# Fitting a helical minibinder to a nucleotidyl transferase domain

The surface this binder covered was an oily stretch of helix with a polar rim, flanked by a strand and a loop. It belonged to a bacterial protein containing a polymerase nucleotidyl transferase domain.

Target sequence: MRLEDVRRILAENKAELKAQGVKSLAVFGSVARGDSGPGSDVDLIGEFERPFGLFRFVEVKQYLGRILGCPVDLVTEDSLHPALRDTILSEAVRAASGLAFPHRRYPGGN

Starting minibinder, 80 residues: MSEEEEFEEILEEIEEEMEELVEELAEELFRRFPREESRRFTELFYEAREVMMKSIRRSGSLSAYYQFKYEMREFFEKLQ

Here is the predicted structure of the unmutated complex.
Amino acid sequence: MRLEDVRRILAENKAELKAQGVKSLAVFGSVARGDSGPGSDVDLIGEFERPFGLFRFVEVKQYLGRILGCPVDLVTEDSLHPALRDTILSEAVRAASGLAFPHRRYPGGN
Amino acid sequence: MSEEEEFEEILEEIEEEMEELVEELAEELFRRFPREESRRFTELFYEAREVMMKSIRRSGSLSAYYQFKYEMREFFEKLQ
Repeated sequence: MRLEDVRRILAENKAELKAQGVKSLAVFGSVARGDSGPGSDVDLIGEFERPFGLFRFVEVKQYLGRILGCPVDLVTEDSLHPALRDTILSEAVRAASGLAFPHRRYPGGN
Repeated sequence: MSEEEEFEEILEEIEEEMEELVEELAEELFRRFPREESRRFTELFYEAREVMMKSIRRSGSLSAYYQFKYEMREFFEKLQ
């Protein structure tokens, strides 16, 4: 799965993502680096409307897997070990525009 | 015992505790709801447990464990 494919699919599903409480999505990991292969997970970091429970988070993760057609690893900034946050945030690339900007801006970003 | 081994033992205990909790709730769901709805909620709970375990490993924090327990307890109380 390439970054441009992820962006296109997320844009096509913008209204439903917003309705589920998603404020923003950014891609990190192999897709963001451009070195993903067949069967690679799509790594996403999300920002959500509050309150956002664990069960709704799982439902969004499942939805993303369905529309992207591949396994999705969904995280929030708070779910990352502090030592890893800078690394992940530095490589994260904005993937869903027009929902809302994240509380913290990500470097890079088409 | 190393810190890494202690952390893995804690995770194993959490995973076992949460599996028992999900199984208990699943039994209650099948007593109270149609089979299809019970399976859907049960699958949701098992996936939420997996997300919780992954979050704990990734963050080094038990926050997801406490959130999972809270949400499971809230759901169980609504079955009363």

All structures here were modelled, and every verdict on binding was computed rather than measured.

The target's Leu54, Phe55, Phe57 and Val58 formed the hydrophobic patch, with Gly53 just before the helix and Lys61 and Gln62 farther along it. The binder laid its second and third helices across this patch. The end of its second helix also reached the target's Asp73 and Val75 on the strand, and Ser79 and His81 in the loop.

## The polar rim

The first trial, Glu47Gln/Arg58Lys, gave a binder predicted to be far worse than the starting design, with no reliable bound pose. The binder's Glu47 had formed a salt bridge with the target's Lys61 and a hydrogen bond to Gln62. The binder's Arg58 had paired with the target's Asp73, leaned on Val75 and made a backbone hydrogen bond with His81. Glutamine gives up the negative charge, and lysine lacks arginine's broad, flat tip, but the paired substitutions left it unclear which mattered.

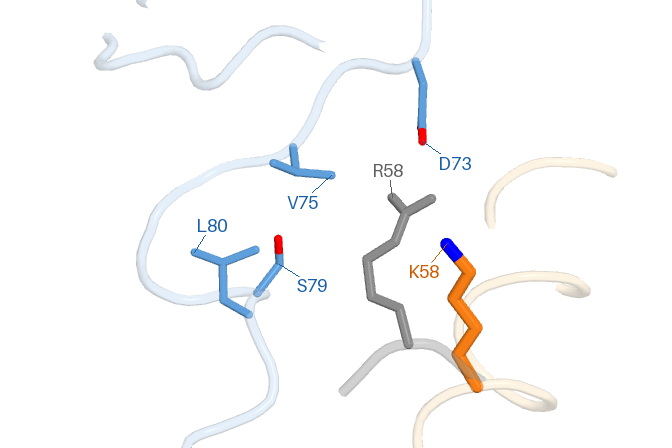
Arg58Lys near the target's Asp73, Val75, Ser79 and Leu80, with the old side chain in gray, the new one in orange and target residues in blue. Here and below, any dashes link polar atoms that lie close in one sampled model; only those that persist from model to model count as bonds in the text.

## Around the target's Leu54 and Phe55

With Arg32Lys/Phe68Leu/Met72Leu, predicted engagement of the target improved. On the binder's third helix, Phe68 had rested on the target's Leu54, whereas Leu68 reached Phe55 as well. Leu72 took over the methionine's contact with Phe55. The binder's Ala48 lost its contact with Leu54, and position 32 made no lasting contact either way. The leucines may have fitted the patch more snugly, though no substitution could be credited alone. All three were carried forward.

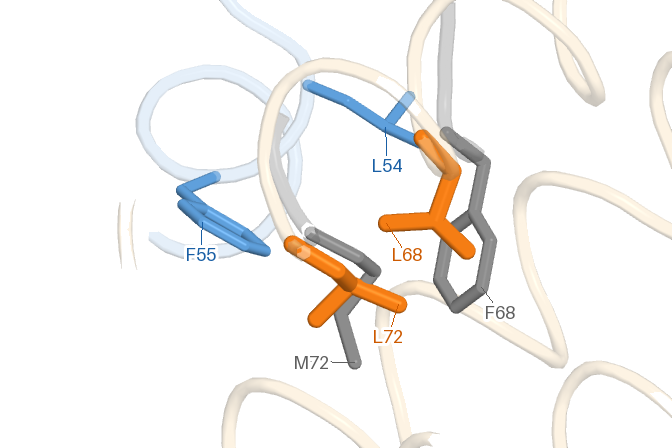
Phe68Leu and Met72Leu beside the target's Leu54 and Phe55.

Leu68Gln came next, and was expected to bind far more loosely than the best design so far. The leucine had lain against the target's Leu54 and Phe55, and with glutamine no dependable pose emerged. Burying a polar amide without hydrogen-bond partners is costly, which probably explains why this position accepted phenylalanine and leucine but not glutamine.

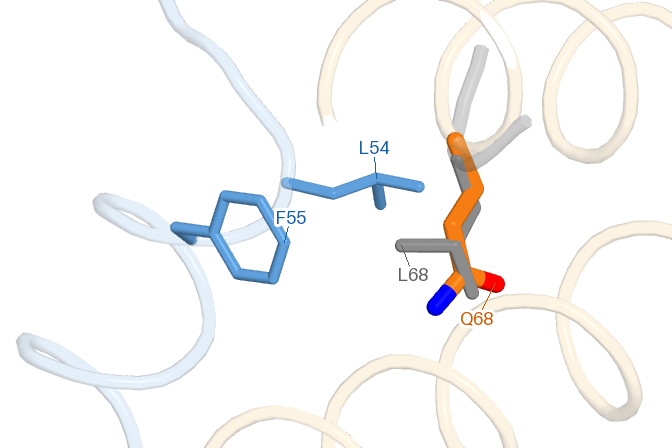
Leu68Gln with the target's Leu54 and Phe55.

Gln67Ala weakened the predicted interaction and was dropped. The binder's Gln67 had only grazed the target's Gly53 and Leu54, and alanine made no persistent contact at all. So light a touch did not fully explain the loss.

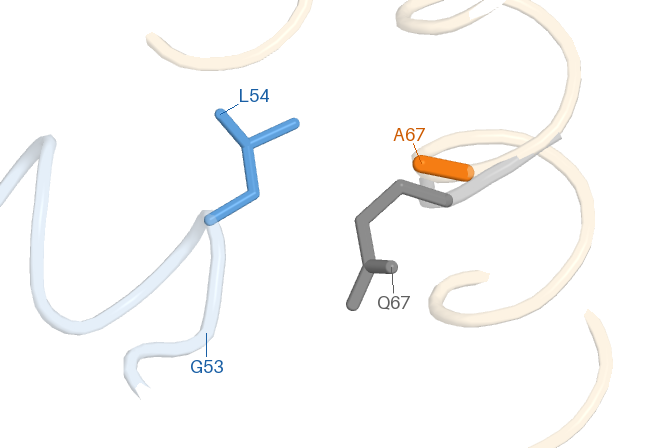
Gln67Ala next to the target's Gly53 and Leu54.

Ala48Ser, on the second helix, produced what was probably a better binder, according to the prediction. Serine sat against the target's Phe55 just as alanine had. It adds a hydroxyl while staying small, but no new hydrogen bond to the target appeared, so the contacts left the gain unexplained. Ser48 joined the best design so far.

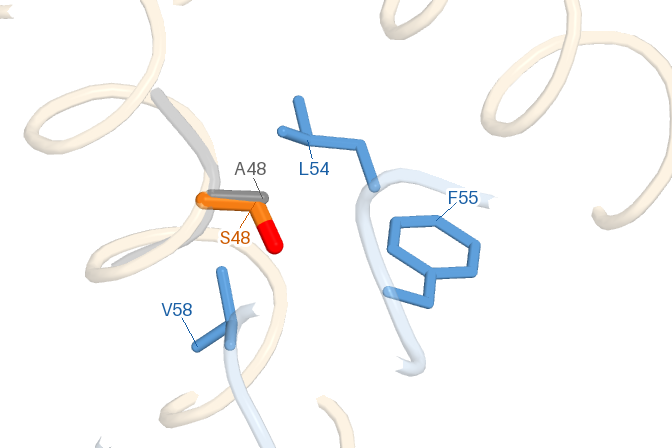
Ala48Ser facing the target's Leu54, Phe55 and Val58.

Under Gln67Ile, computed binding fell below that of the best design so far. Isoleucine brushed the target's Gly53 and Leu54 much as glutamine had. Elsewhere, however, the binder's Glu71 stopped packing on Leu54, and its Arg58 lost a contact with the target's Leu80. A side chain that branches close to the backbone may have nudged the binder out of position.

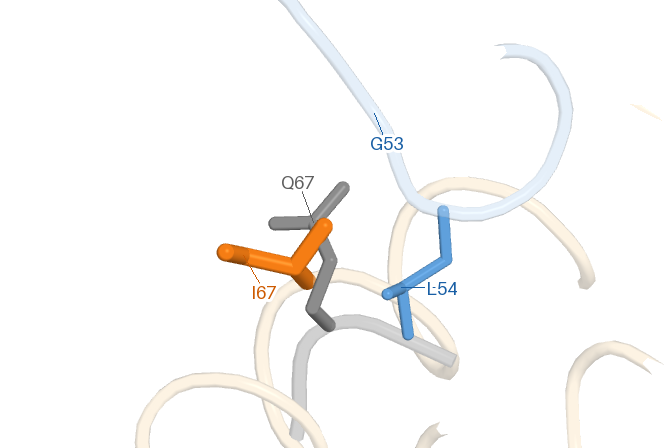
Gln67Ile alongside the target's Gly53 and Leu54.

## Along the target's helix

Leu44Val/Ala64Glu/Gln67Glu was predicted to be a far looser binder, and it could not be placed on the target with confidence. The binder's Leu44 had covered the target's Phe55 and Val58, while its Ala64 and Gln67 had skimmed Leu54. Valine has less reach than leucine, and the two glutamates put negative charge beside a hydrophobic residue. Any of these changes could have contributed.

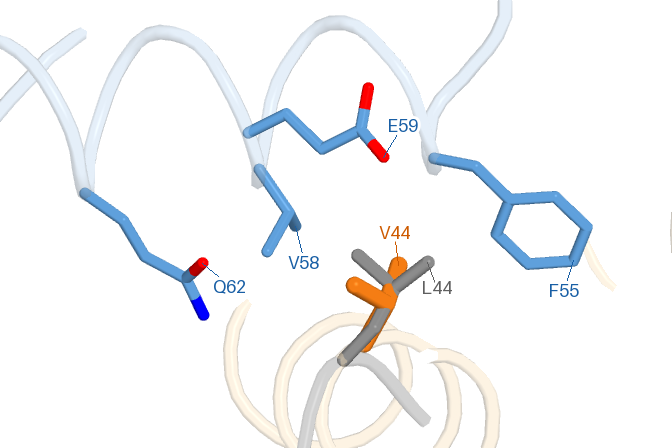
Leu44Val opposite the target's Phe55, Val58, Glu59 and Gln62.

Glu47Met left the predicted interaction about where it was. Methionine kept the packing against the target's Val58 and Gln62, but gave up the salt bridge to Lys61 and the hydrogen bond to Gln62. This suggested that a long side chain lying along the helix could stand in for the polar bonds, and that lost charge alone might not explain the first trial. With no gain, Glu47 stayed.

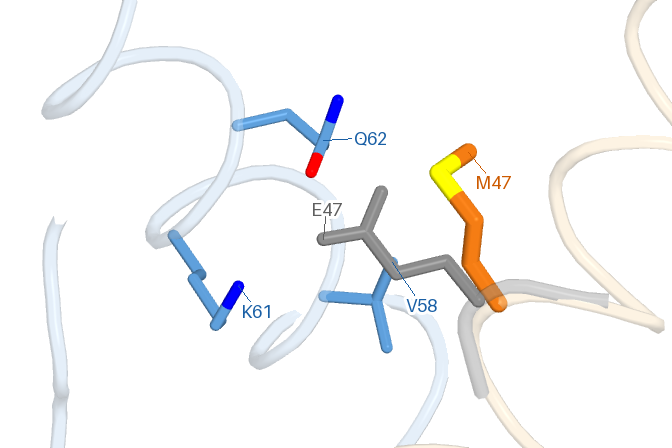
Glu47Met among the target's Val58, Lys61 and Gln62.

Glu47Asp/Glu71Leu was modelled as a far poorer binder, lacking any convincing pose. Aspartate kept the charge at binder position 47 but shortened its reach. The binder's Glu71 had packed against the target's Gly53, Leu54 and Phe55 and hydrogen-bonded to the backbone of the last two. Backbone NH groups at the start of a helix lack partners within it, so a carboxylate suits them, and a leucine side chain cannot make those bonds. Losing this cap was a plausible cause, although it was never tested alone.

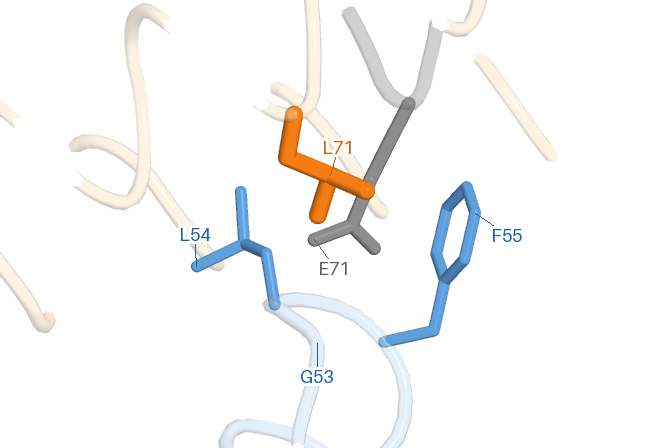
Glu71Leu at the target's Gly53, Leu54 and Phe55.

## The binder's connecting loop

With Ser61Lys, predicted engagement rose above that of the best design so far, and the lysine was kept. The binder's Ser61, in the loop between its second and third helices, had made no regular contact with the target. The lysine came close to the target's Arg85, a like charge that would normally repel it. The contacts therefore did not account for the improvement.

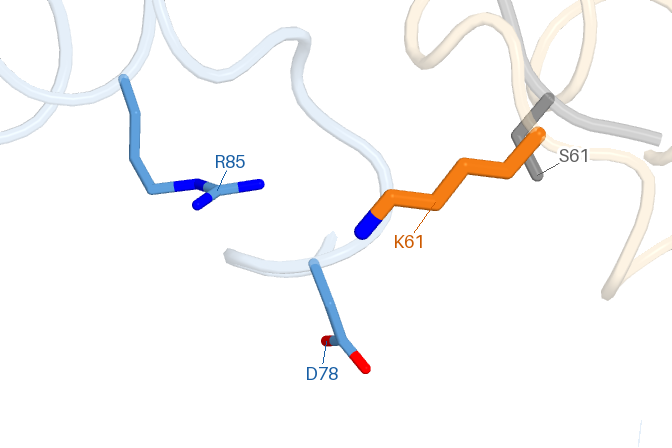
Ser61Lys in the vicinity of the target's Asp78 and Arg85.

Lys61Phe, at the same binder position, was expected to loosen binding. Phenylalanine removed the close approach of like charges at the target's Arg85, but found no stable contact of its own. An exposed loop may simply be a better home for a flexible, charged side chain than for an aromatic ring. Lys61 remained.

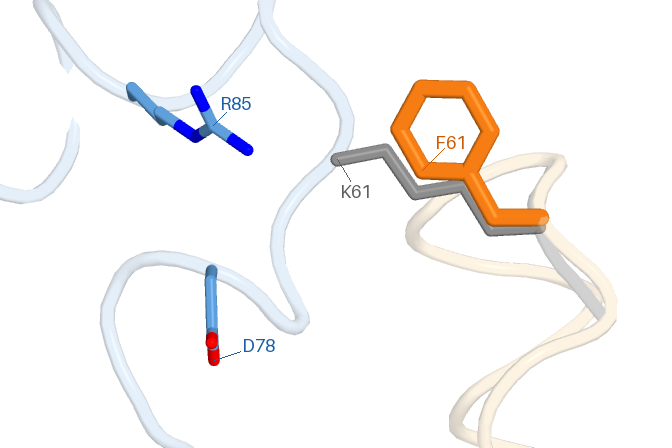
Lys61Phe with the target's Asp78 and Arg85.

## The third helix and the target's strand

Gln67Leu/Leu68Gly sharply weakened the predicted interaction, leaving no trustworthy pose. Glycine removed the binder side chain that had covered the target's Leu54 and Phe55, and it also tends to destabilize helices. That fitted the earlier result with Leu68Gln. However, the trial also replaced the glutamine that skimmed the target's Gly53 and Leu54, so the blame could not be assigned.

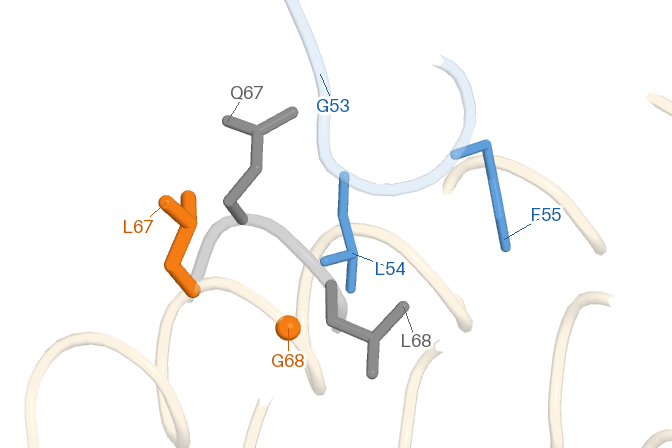
Gln67Leu and Leu68Gly across from the target's Gly53, Leu54 and Phe55.

Arg58Glu yielded a binder predicted to be worse than the best design so far. The salt bridge to the target's Asp73, the packing on Val75 and the backbone hydrogen bond with His81 all disappeared. Glutamate made only glancing contact with the target's loop from Ser79 to Pro82. Reversing the charge presumably turned attraction to Asp73 into repulsion, and the shorter side chain had less to lay against Val75.

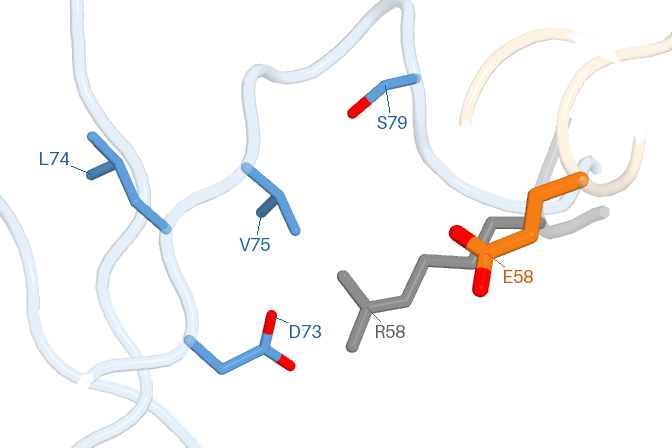
Arg58Glu by the target's Asp73, Leu74, Val75 and Ser79.

For Gln67Tyr, computed engagement dropped steeply, and no reliable pose was found. The bulky ring may not have fitted where glutamine had lightly met the target's Gly53 and Leu54. Since alanine and isoleucine had also fared worse, size could not be the whole story. A flexible, polar side chain seemed to suit this edge.

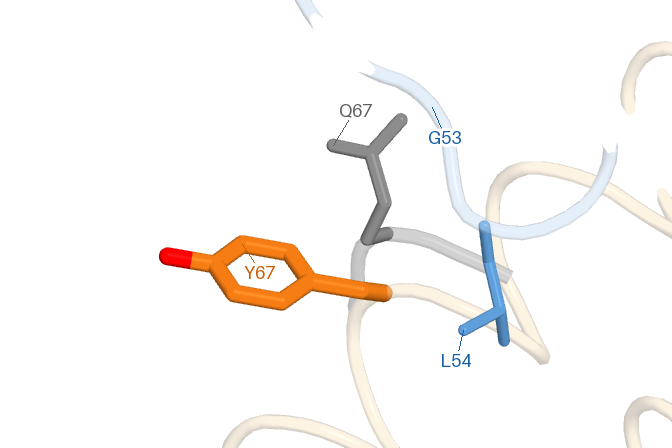
Gln67Tyr close to the target's Gly53 and Leu54.

## The face of the second helix

Leu44Phe/Ser55Met was predicted to bind more tightly than the best design so far, and both substitutions were kept. The binder's Phe44 retained the leucine's contacts with the target's Phe55 and Val58 and extended to Glu59 and Gln62. The binder's Ser55 had scarcely reached the target's Ser79, whereas Met55 settled against Phe57. The binder's Ser48 eased off the target's Phe55. Broader hydrophobic coverage probably helped, though the share due to each substitution was unknown.

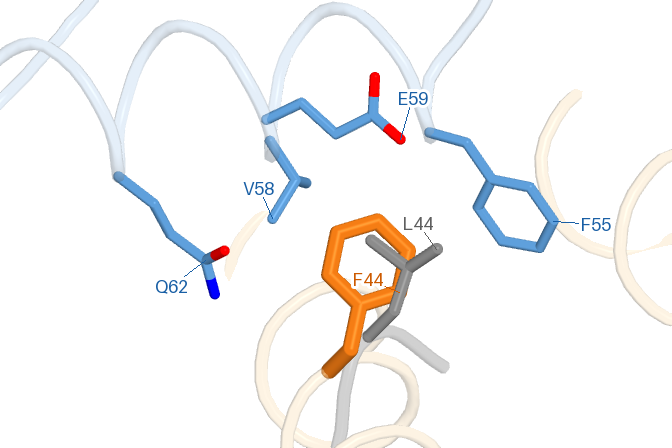
Leu44Phe against the target's Phe55, Val58, Glu59 and Gln62.

Ser48Glu greatly weakened the predicted interaction, and no credible pose remained. The binder's Ser48 had made only faint contact with the target's Leu54, Phe55 and Val58. Alanine and serine had both fitted here, so the space was probably too tight and too oily for a long, charged side chain.

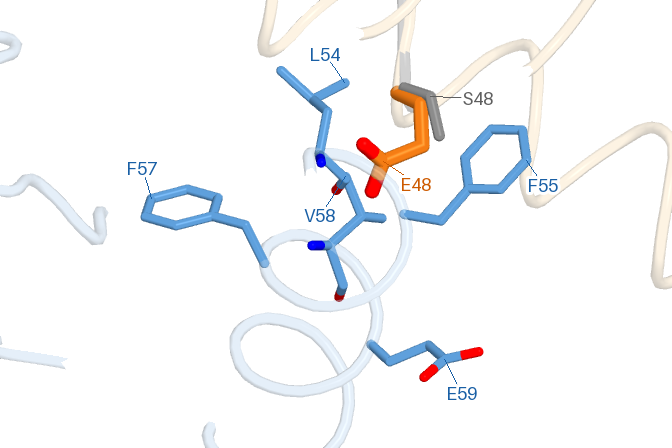
Ser48Glu laid onto the earlier design's pose, with the target's Leu54, Phe55, Phe57, Val58 and Glu59.

## What this target wants from a binder

The best design overall carried Arg32Lys/Leu44Phe/Ala48Ser/Ser55Met/Ser61Lys/Phe68Leu/Met72Leu. It was predicted to bind far better than the starting design, with a confidently modelled interface.

Final sequence: MSEEEEFEEILEEIEEEMEELVEELAEELFRKFPREESRRFTEFFYESREVMMKMIRRSGKLSAYYQLKYELREFFEKLQ

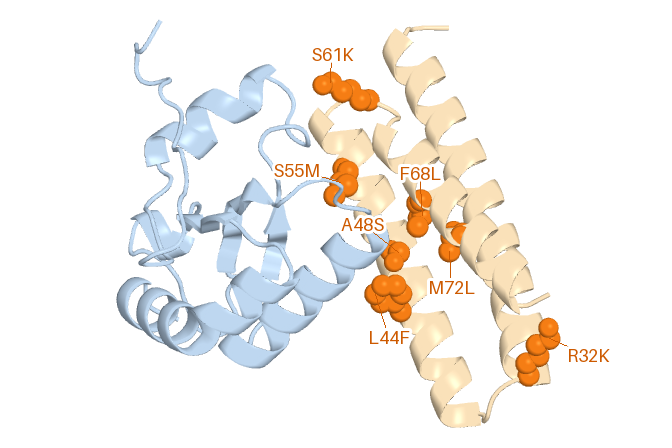
The final complex, with the target in pale blue, the binder in pale orange and side chains that differ from the start as orange spheres.

The predictions favored hydrophobic cover for the target's Leu54, Phe55, Phe57 and Val58, supplied by the binder's Phe44, Phe45, Val51, Met55, Leu68 and Leu72. Within that face, binder position 48 did best with a small side chain, particularly serine.

Around the rim, they favored the binder's Arg58 opposite the target's Asp73, and the best design retained Glu71 to cap the target's helix. Binder position 47 accepted the length of either glutamate or methionine. Glutamine at 67 and lysine at 61 were preferred, for reasons the contacts did not settle.

The predictions argued against a polar amide at binder position 68, a bulky charge at 48, an acid at 58, an aromatic ring at 61 and every replacement tried at 67. They also counselled caution wherever contact looked slight, since positions 48 and 67 hardly met the target yet were highly sensitive to substitution.